User: The target is a thioesterase domain-containing protein from Oxalobacteraceae.

Target sequence: MEKIKQQYEVGGREGSAPHFKALLGFERLESPEGSAIVELKLRQEHCNFKGTVHGGVVMTLIDVAGYWAGVKKDVSEHIASTVSMNCSFLRGTGLAQTTSLRAEAQITKRGRSMYFSTIKVYACPGGEMLASGQGVFSVAQPR

Starting nanobody, numbered sequentially along its chain: QVQLVESGGGLVQPGRSLRLSCAASGYTISGAIMAWYRQAPGKQRELVASIYSLDSTYYADSVKGRFTISRDNGKNTVYLQMNSLKPEDTAVYYCNVPNKDYWGQGTQVTVSS

Expert: Nothing here is measured, as every structure and every effect on binding is a model's prediction.

User: The first step makes two swaps in the binder, p.Tyr58His in CDR2 and p.Pro98Ala in CDR3. Tyr58 rests on the target's Pro125, while Pro98 only grazes its Gly126. What happens?

Expert: Predicted affinity is higher, so this becomes the incumbent, the best design so far and the base for further swaps. His58 contacts target Cys124 as well as Pro125, and Ala98 still grazes Gly126. The binder's Tyr52 trades a hydrogen bond to the Pro125 backbone for one to the backbone of target Gly127. The smaller ring at 58 may fit this loop better, but neither swap is tested alone.

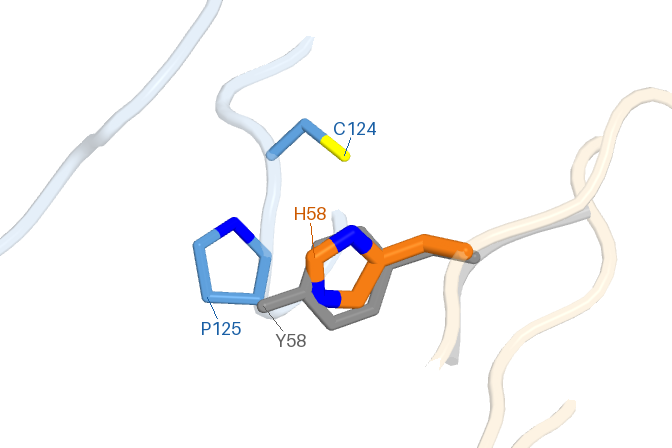
The swap p.Tyr58His, with the old side chain gray, the new one orange, and target Cys124 and Pro125 blue. The close-ups each come from a single predicted structure, whose polar contacts are dashed; only those that persist from model to model count as bonds in the text.

User: Binder Ser56, in CDR2, touches target Ile37 and Arg102 and hydrogen-bonds to Arg102 and Glu104. What does p.Ser56Phe do?

Expert: It gives much lower predicted affinity, and no reliable bound structure emerges. Phenylalanine lacks the hydroxyl and is probably too bulky for this polar spot.

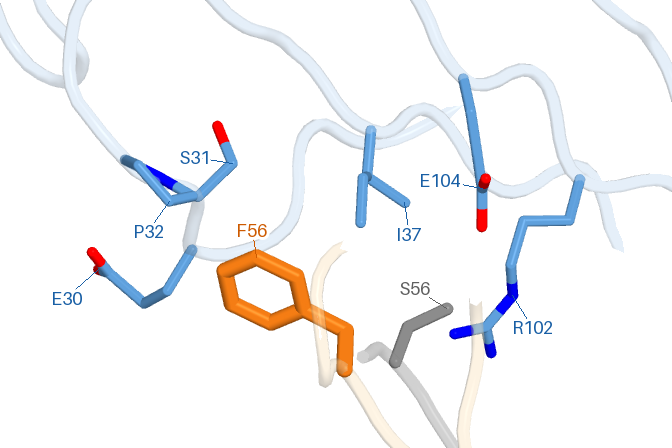
The swap p.Ser56Phe beside target Ile37, Arg102 and Glu104.

User: What about p.Ser56Gly at that same serine, with p.Asn99Tyr in CDR3? Asn99 hydrogen-bonds to the target's Gly127 backbone and lies against Glu128.

Expert: Predicted affinity is far lower, and the binder cannot be placed with confidence. Both swaps remove small hydrogen-bonding side chains, so either could be responsible.

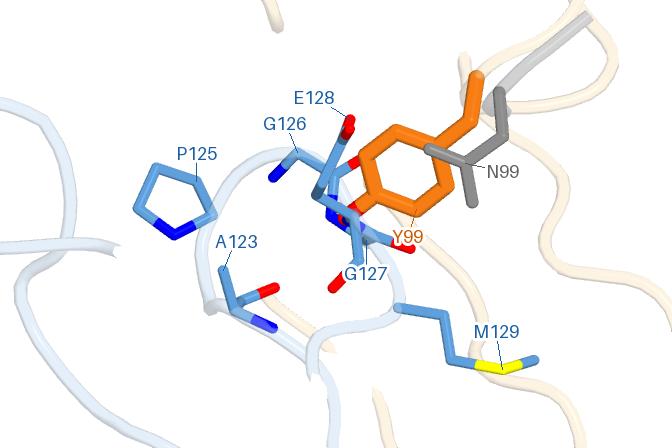
The swap p.Asn99Tyr, overlaid on the earlier pose near target Gly126, Gly127 and Glu128.

User: Next come p.Tyr52Gly and p.Leu54Asp in CDR2. Tyr52 meets target Tyr122, Cys124 and Gly127 and bonds to the Ala123 and Gly127 backbones. Leu54 lies against target Ile37, Glu104 and Gln106, its backbone bonding to Glu104.

Expert: The pair sharply lowers predicted affinity and leaves the binding mode uncertain. Losing the ring plausibly opens a gap, while aspartate could be repelled by Glu104.

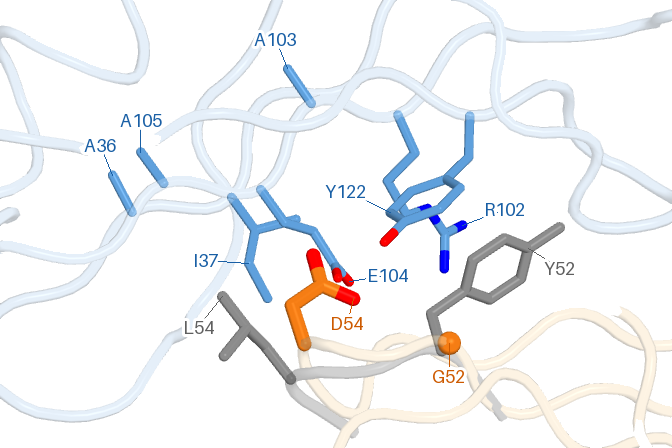
The swaps p.Tyr52Gly and p.Leu54Asp, overlaid on the earlier pose near target Ile37, Glu104 and Tyr122.

User: How do p.Thr57Tyr and p.His58Met fare in CDR2? The Thr57 backbone hydrogen-bonds to target Arg102, and His58 sits against target Cys124 and Pro125.

Expert: Predicted affinity is much lower, with no dependable complex to inspect. A backbone bond need not depend on the side chain, so the cause may be tyrosine's bulk or the loss of the flat histidine ring.

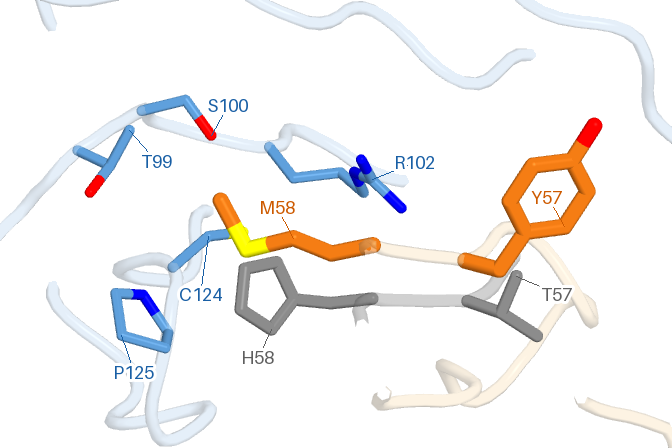
The swaps p.Thr57Tyr and p.His58Met with target Arg102, Cys124 and Pro125.

User: Suppose p.Ser56Glu goes with p.His58Asn. These replace the serine bonded to target Arg102 and Glu104 and the ring resting on Cys124 and Pro125.

Expert: That design has far lower predicted affinity and no trustworthy placement. Glutamate could in principle pair with Arg102, but it is long and brings negative charge near Glu104. Asparagine may also cover the loop less well than histidine.

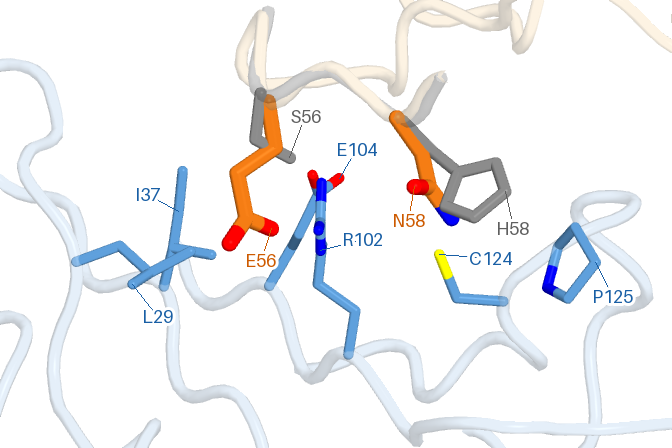
The swaps p.Ser56Glu and p.His58Asn, overlaid on the earlier pose near target Arg102, Glu104 and Pro125.

User: In CDR2, Ser53 bonds to target Glu104 through both backbone and side chain, while Leu54 touches Ile37, Glu104 and Gln106. What follows from p.Ser53His with p.Leu54Val?

Expert: Predicted affinity ends up much lower, and the new contacts are unclear. Histidine probably cannot reproduce serine's compact hold on Glu104, and valine may not reach as far as leucine.

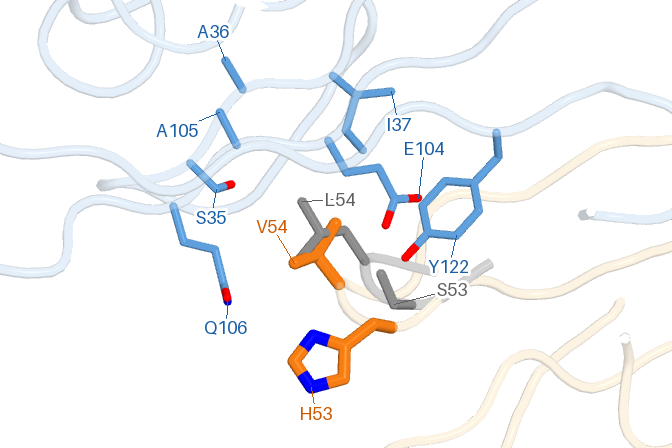
The swaps p.Ser53His and p.Leu54Val with target Ile37, Glu104 and Gln106.

User: Another step combines p.Tyr52Ile and p.Leu54Gly, changing the ring beside target Tyr122 and the leucine against target Ile37. How does it compare?

Expert: It is far lower in predicted affinity than the incumbent and has no convincing bound arrangement. Isoleucine is hydrophobic but not flat, and glycine has no side chain, so packing likely suffers at both sites.

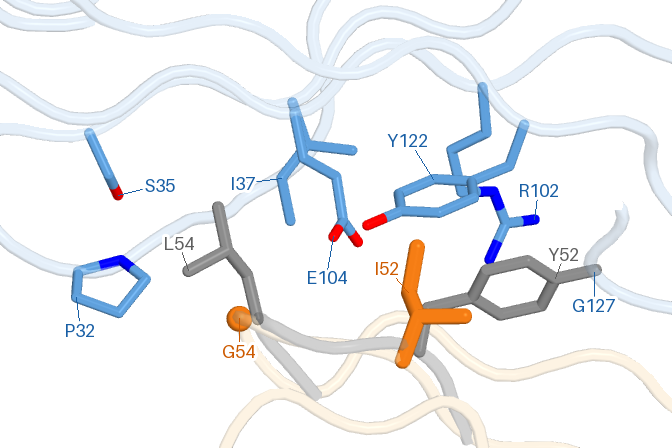
The swaps p.Tyr52Ile and p.Leu54Gly, overlaid on the earlier pose near target Ile37, Glu104 and Tyr122.

User: Binder Ser53 and Ser56 both hydrogen-bond to target Glu104, and Ser56 also to Arg102. What about p.Ser53Tyr with p.Ser56Asp?

Expert: Predicted affinity is much lower, and the model cannot settle on a complex. Glu104 would exchange two small hydrogen-bond donors for a bulky ring and a like charge, either of which might disrupt the site.

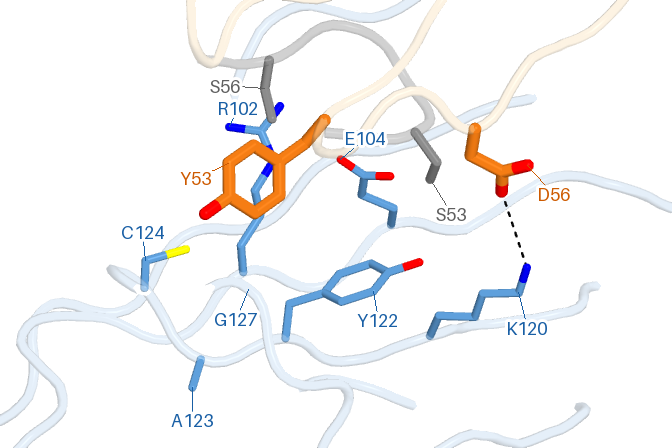
The swaps p.Ser53Tyr and p.Ser56Asp with target Arg102, Glu104 and Tyr122.

User: And if p.Ser53Tyr comes with p.Tyr52Trp? Ser53 holds target Glu104, and Tyr52 lies against target Tyr122, Cys124 and Gly127.

Expert: Again predicted affinity is far lower, without a reliable structure. Two enlarged neighbours may crowd the interface, though their effects cannot be separated.

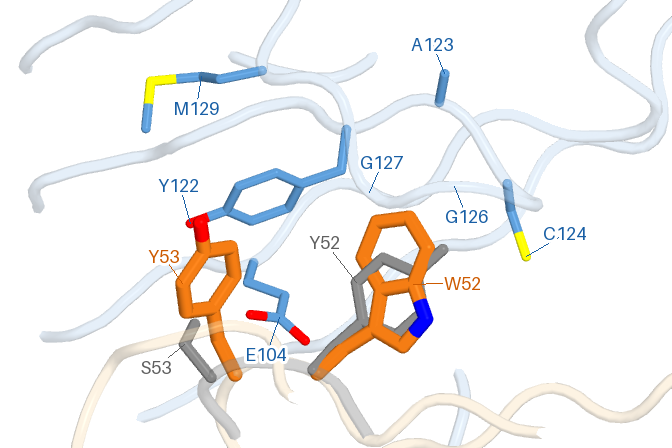
The swaps p.Tyr52Trp and p.Ser53Tyr, overlaid on the earlier pose near target Glu104, Tyr122 and Gly127.

User: Ser50, in the binder's CDR2, makes no consistent contact with the target. What does p.Ser50Asp do?

Expert: Predicted affinity is much higher, and Asp50 joins His58 and Ala98 in the incumbent. It hydrogen-bonds to the backbone of target Gly126, and binder Ala98 now rests against Gly127. Target Glu104 loses its bonds to binder Ser56 and the Leu54 backbone. The carboxylate probably reaches a backbone NH that serine cannot, anchoring the loop well enough to outweigh those losses.

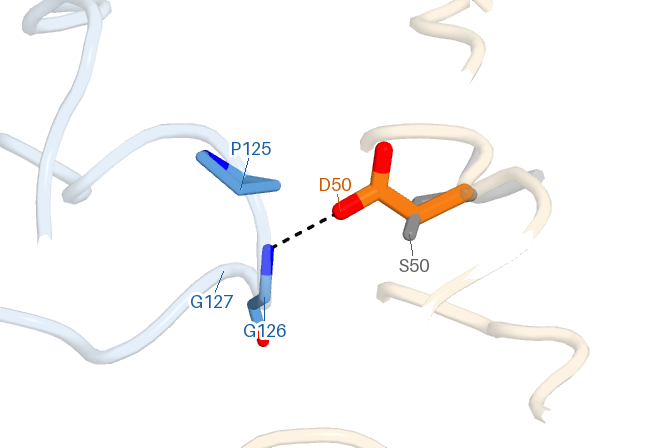
The swap p.Ser50Asp beside target Pro125, Gly126 and Gly127.

User: In CDR1, Ile33 touches target Tyr122 and Gly127. How does p.Ile33Phe fare?

Expert: This swap makes predicted affinity far lower and the binder's position uncertain. The larger ring may be hard to accommodate with the rest of the binder as it stands.

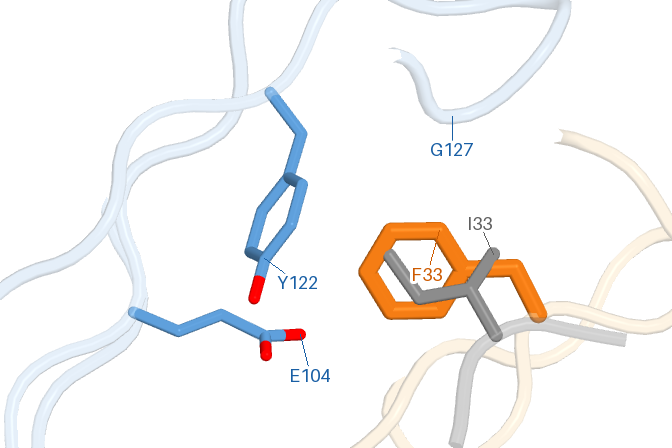
The swap p.Ile33Phe with target Glu104, Tyr122 and Gly127.

User: Next are p.Leu54Trp and p.Thr57Glu. Leu54 contacts target Ile37, Glu104 and Gln106, and the Thr57 backbone bonds to target Arg102.

Expert: Predicted affinity is much lower, and there is no credible complex to show whether glutamate reaches Arg102. Tryptophan may be too large for leucine's place on the target's strands, but either swap could contribute.

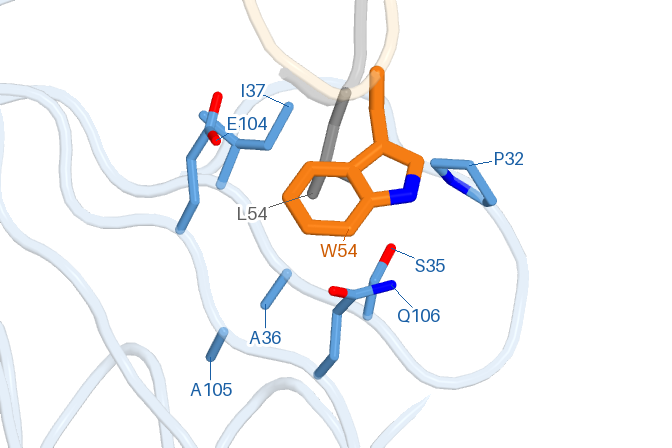
The swap p.Leu54Trp, overlaid on the earlier pose near target Ile37, Glu104 and Gln106.

User: What about p.Tyr52Leu alone? Tyr52 still touches target Tyr122, Cys124 and Gly127 and bonds to the Ala123 and Gly127 backbones.

Expert: The result is far lower predicted affinity, with no well-defined binding mode. Leucine has neither ring nor hydroxyl, which suggests that hydrophobicity alone is not enough here.

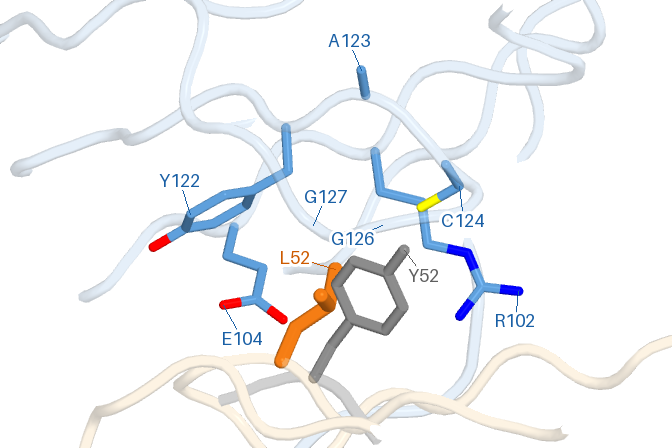
The swap p.Tyr52Leu with target Tyr122, Ala123, Cys124 and Gly127.

User: This step pairs p.Ile33Phe with p.Ala98Asp. Ile33 lies against target Tyr122 and Gly127, and Ala98 against Gly127. What is the outcome?

Expert: Predicted affinity is higher, and both swaps enter the incumbent. Phe33 contacts target Gly126 and Gly127, while Asp98 has no lasting target contact. Binder Ser53 now touches target Tyr122, and Ser56 and the Leu54 backbone regain their bonds to Glu104. Binder Tyr52 loses its bonds to the target backbone, and Asn99 leaves target Glu128.

Since p.Ile33Phe alone is strongly disfavored, its effect depends on position 98. Asp98 might reshape CDR3 to accommodate the ring, but the contacts do not establish a mechanism, and p.Ala98Asp is not tested alone.

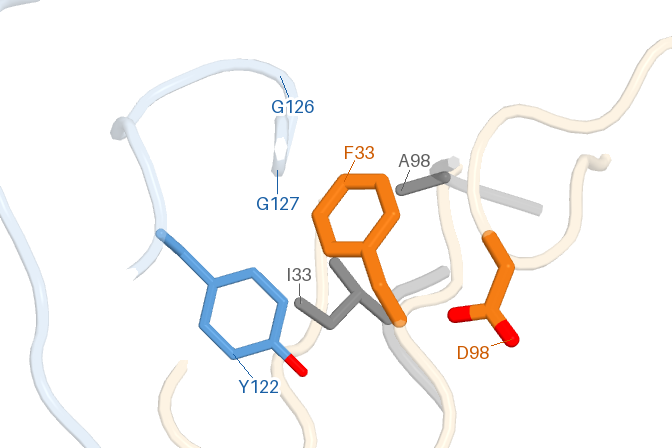
The swaps p.Ile33Phe and p.Ala98Asp with target Tyr122, Gly126 and Gly127.

User: Binder Tyr52 now sits among target Arg102, Tyr122, Cys124 and Gly127. What does p.Tyr52Phe do?

Expert: It lowers predicted affinity, so tyrosine stays. Phe52 keeps the same neighbours, though binder Ser53 loses contact with Tyr122. The hydroxyl may help position CDR2, but it shows no hydrogen bond to the target in the incumbent, so the contacts explain little.

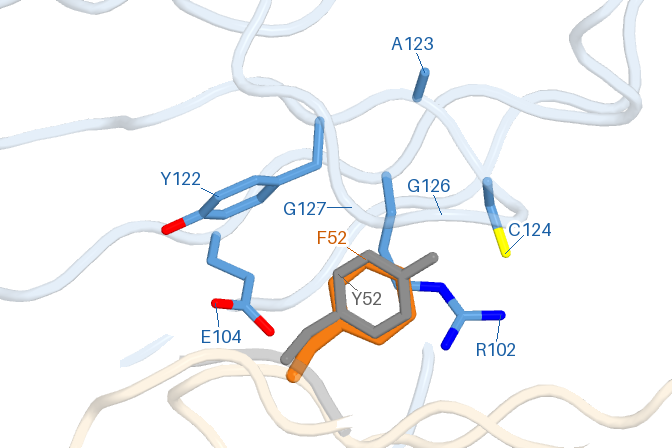
The swap p.Tyr52Phe among target Arg102, Tyr122, Cys124 and Gly127.

User: And p.Tyr52Leu on this incumbent, where the tyrosine has those same contacts?

Expert: Predicted affinity is much lower, and the binder has no reliable placement. Leucine costs more than phenylalanine, suggesting that the aromatic ring supplies much of what this position needs.

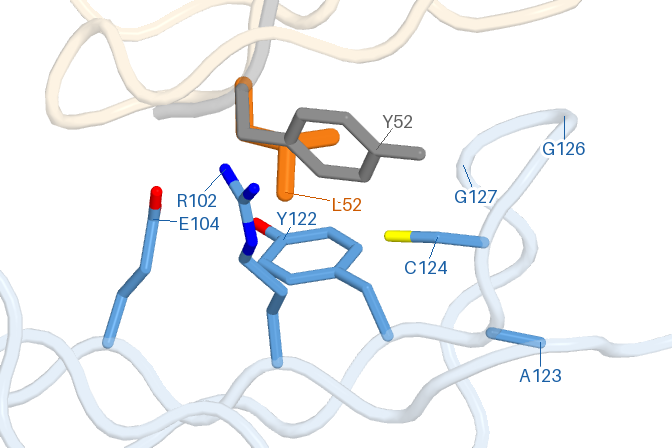
The swap p.Tyr52Leu among target Arg102, Tyr122, Cys124 and Gly127.

User: Binder Ser56 touches target Arg102 and hydrogen-bonds to it and to Glu104. How does p.Ser56Ala compare?

Expert: Its predicted affinity is lower, and the incumbent stands. Ala56 only brushes target Ile37, Arg102 and Glu104. The missing hydroxyl bonds likely explain the drop, and alanine's small size may be why it costs less than phenylalanine does earlier.

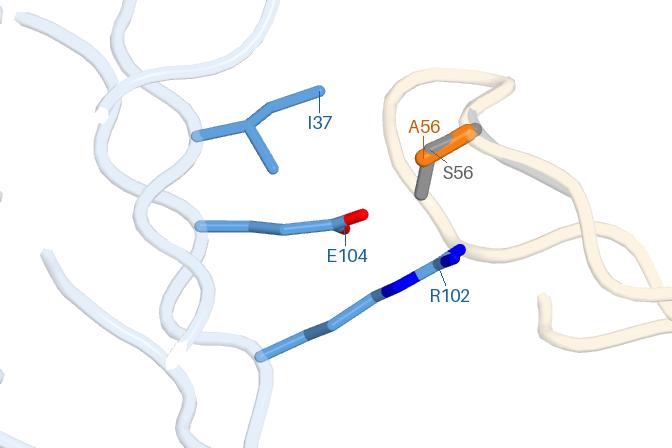
The swap p.Ser56Ala beside target Ile37, Arg102 and Glu104.

User: Which design is best overall, and what does this target want from a binder?

Expert: The best carries p.Ile33Phe, p.Ser50Asp, p.Tyr58His and p.Pro98Asp. Its predicted affinity is far higher than the starting nanobody's, and its interface is modelled with confidence.

Final sequence: QVQLVESGGGLVQPGRSLRLSCAASGYTISGAFMAWYRQAPGKQRELVADIYSLDSTHYADSVKGRFTISRDNGKNTVYLQMNSLKPEDTAVYYCNVDNKDYWGQGTQVTVSS

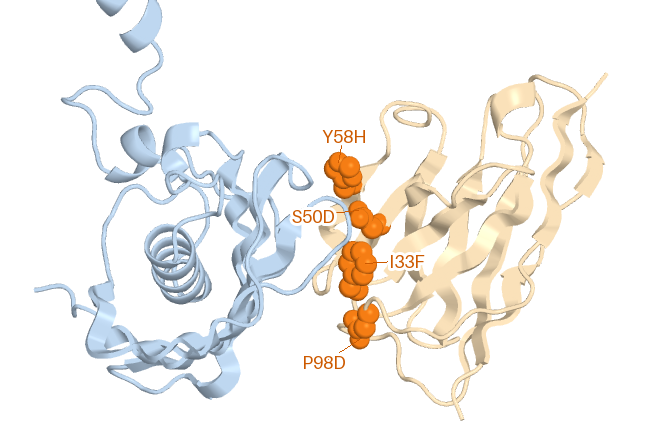
The whole final complex, with the target pale blue, the binder pale orange and side chains that differ from the start as orange spheres.

The predictions favor a binder whose CDR2 spans the target's strands and its loop from Pro125 to Gly127. On the strands, target Arg102 and Glu104 suit small polar partners: the hydroxyls of binder Ser53 and Ser56, backed by the Leu54 and Thr57 backbones. Leu54 also covers target Ile37. Binder position 52 does best with an aromatic ring against target Tyr122 and Cys124, with tyrosine ahead of phenylalanine.

At the target's loop, the clearest single gain is binder Asp50, which accepts a hydrogen bond from the Gly126 backbone. Binder Asn99 also bonds to that loop's backbone, while His58 and framework Leu47 rest on target Pro125. Binder Phe33 is favored only alongside Asp98.

The predictions argue against removing the ring at 52, and against adding bulk or losing the hydroxyl at 56. Large residues at 53, replacements for Leu54 and acidic side chains near target Glu104 also look unfavorable, although that evidence comes only from paired swaps.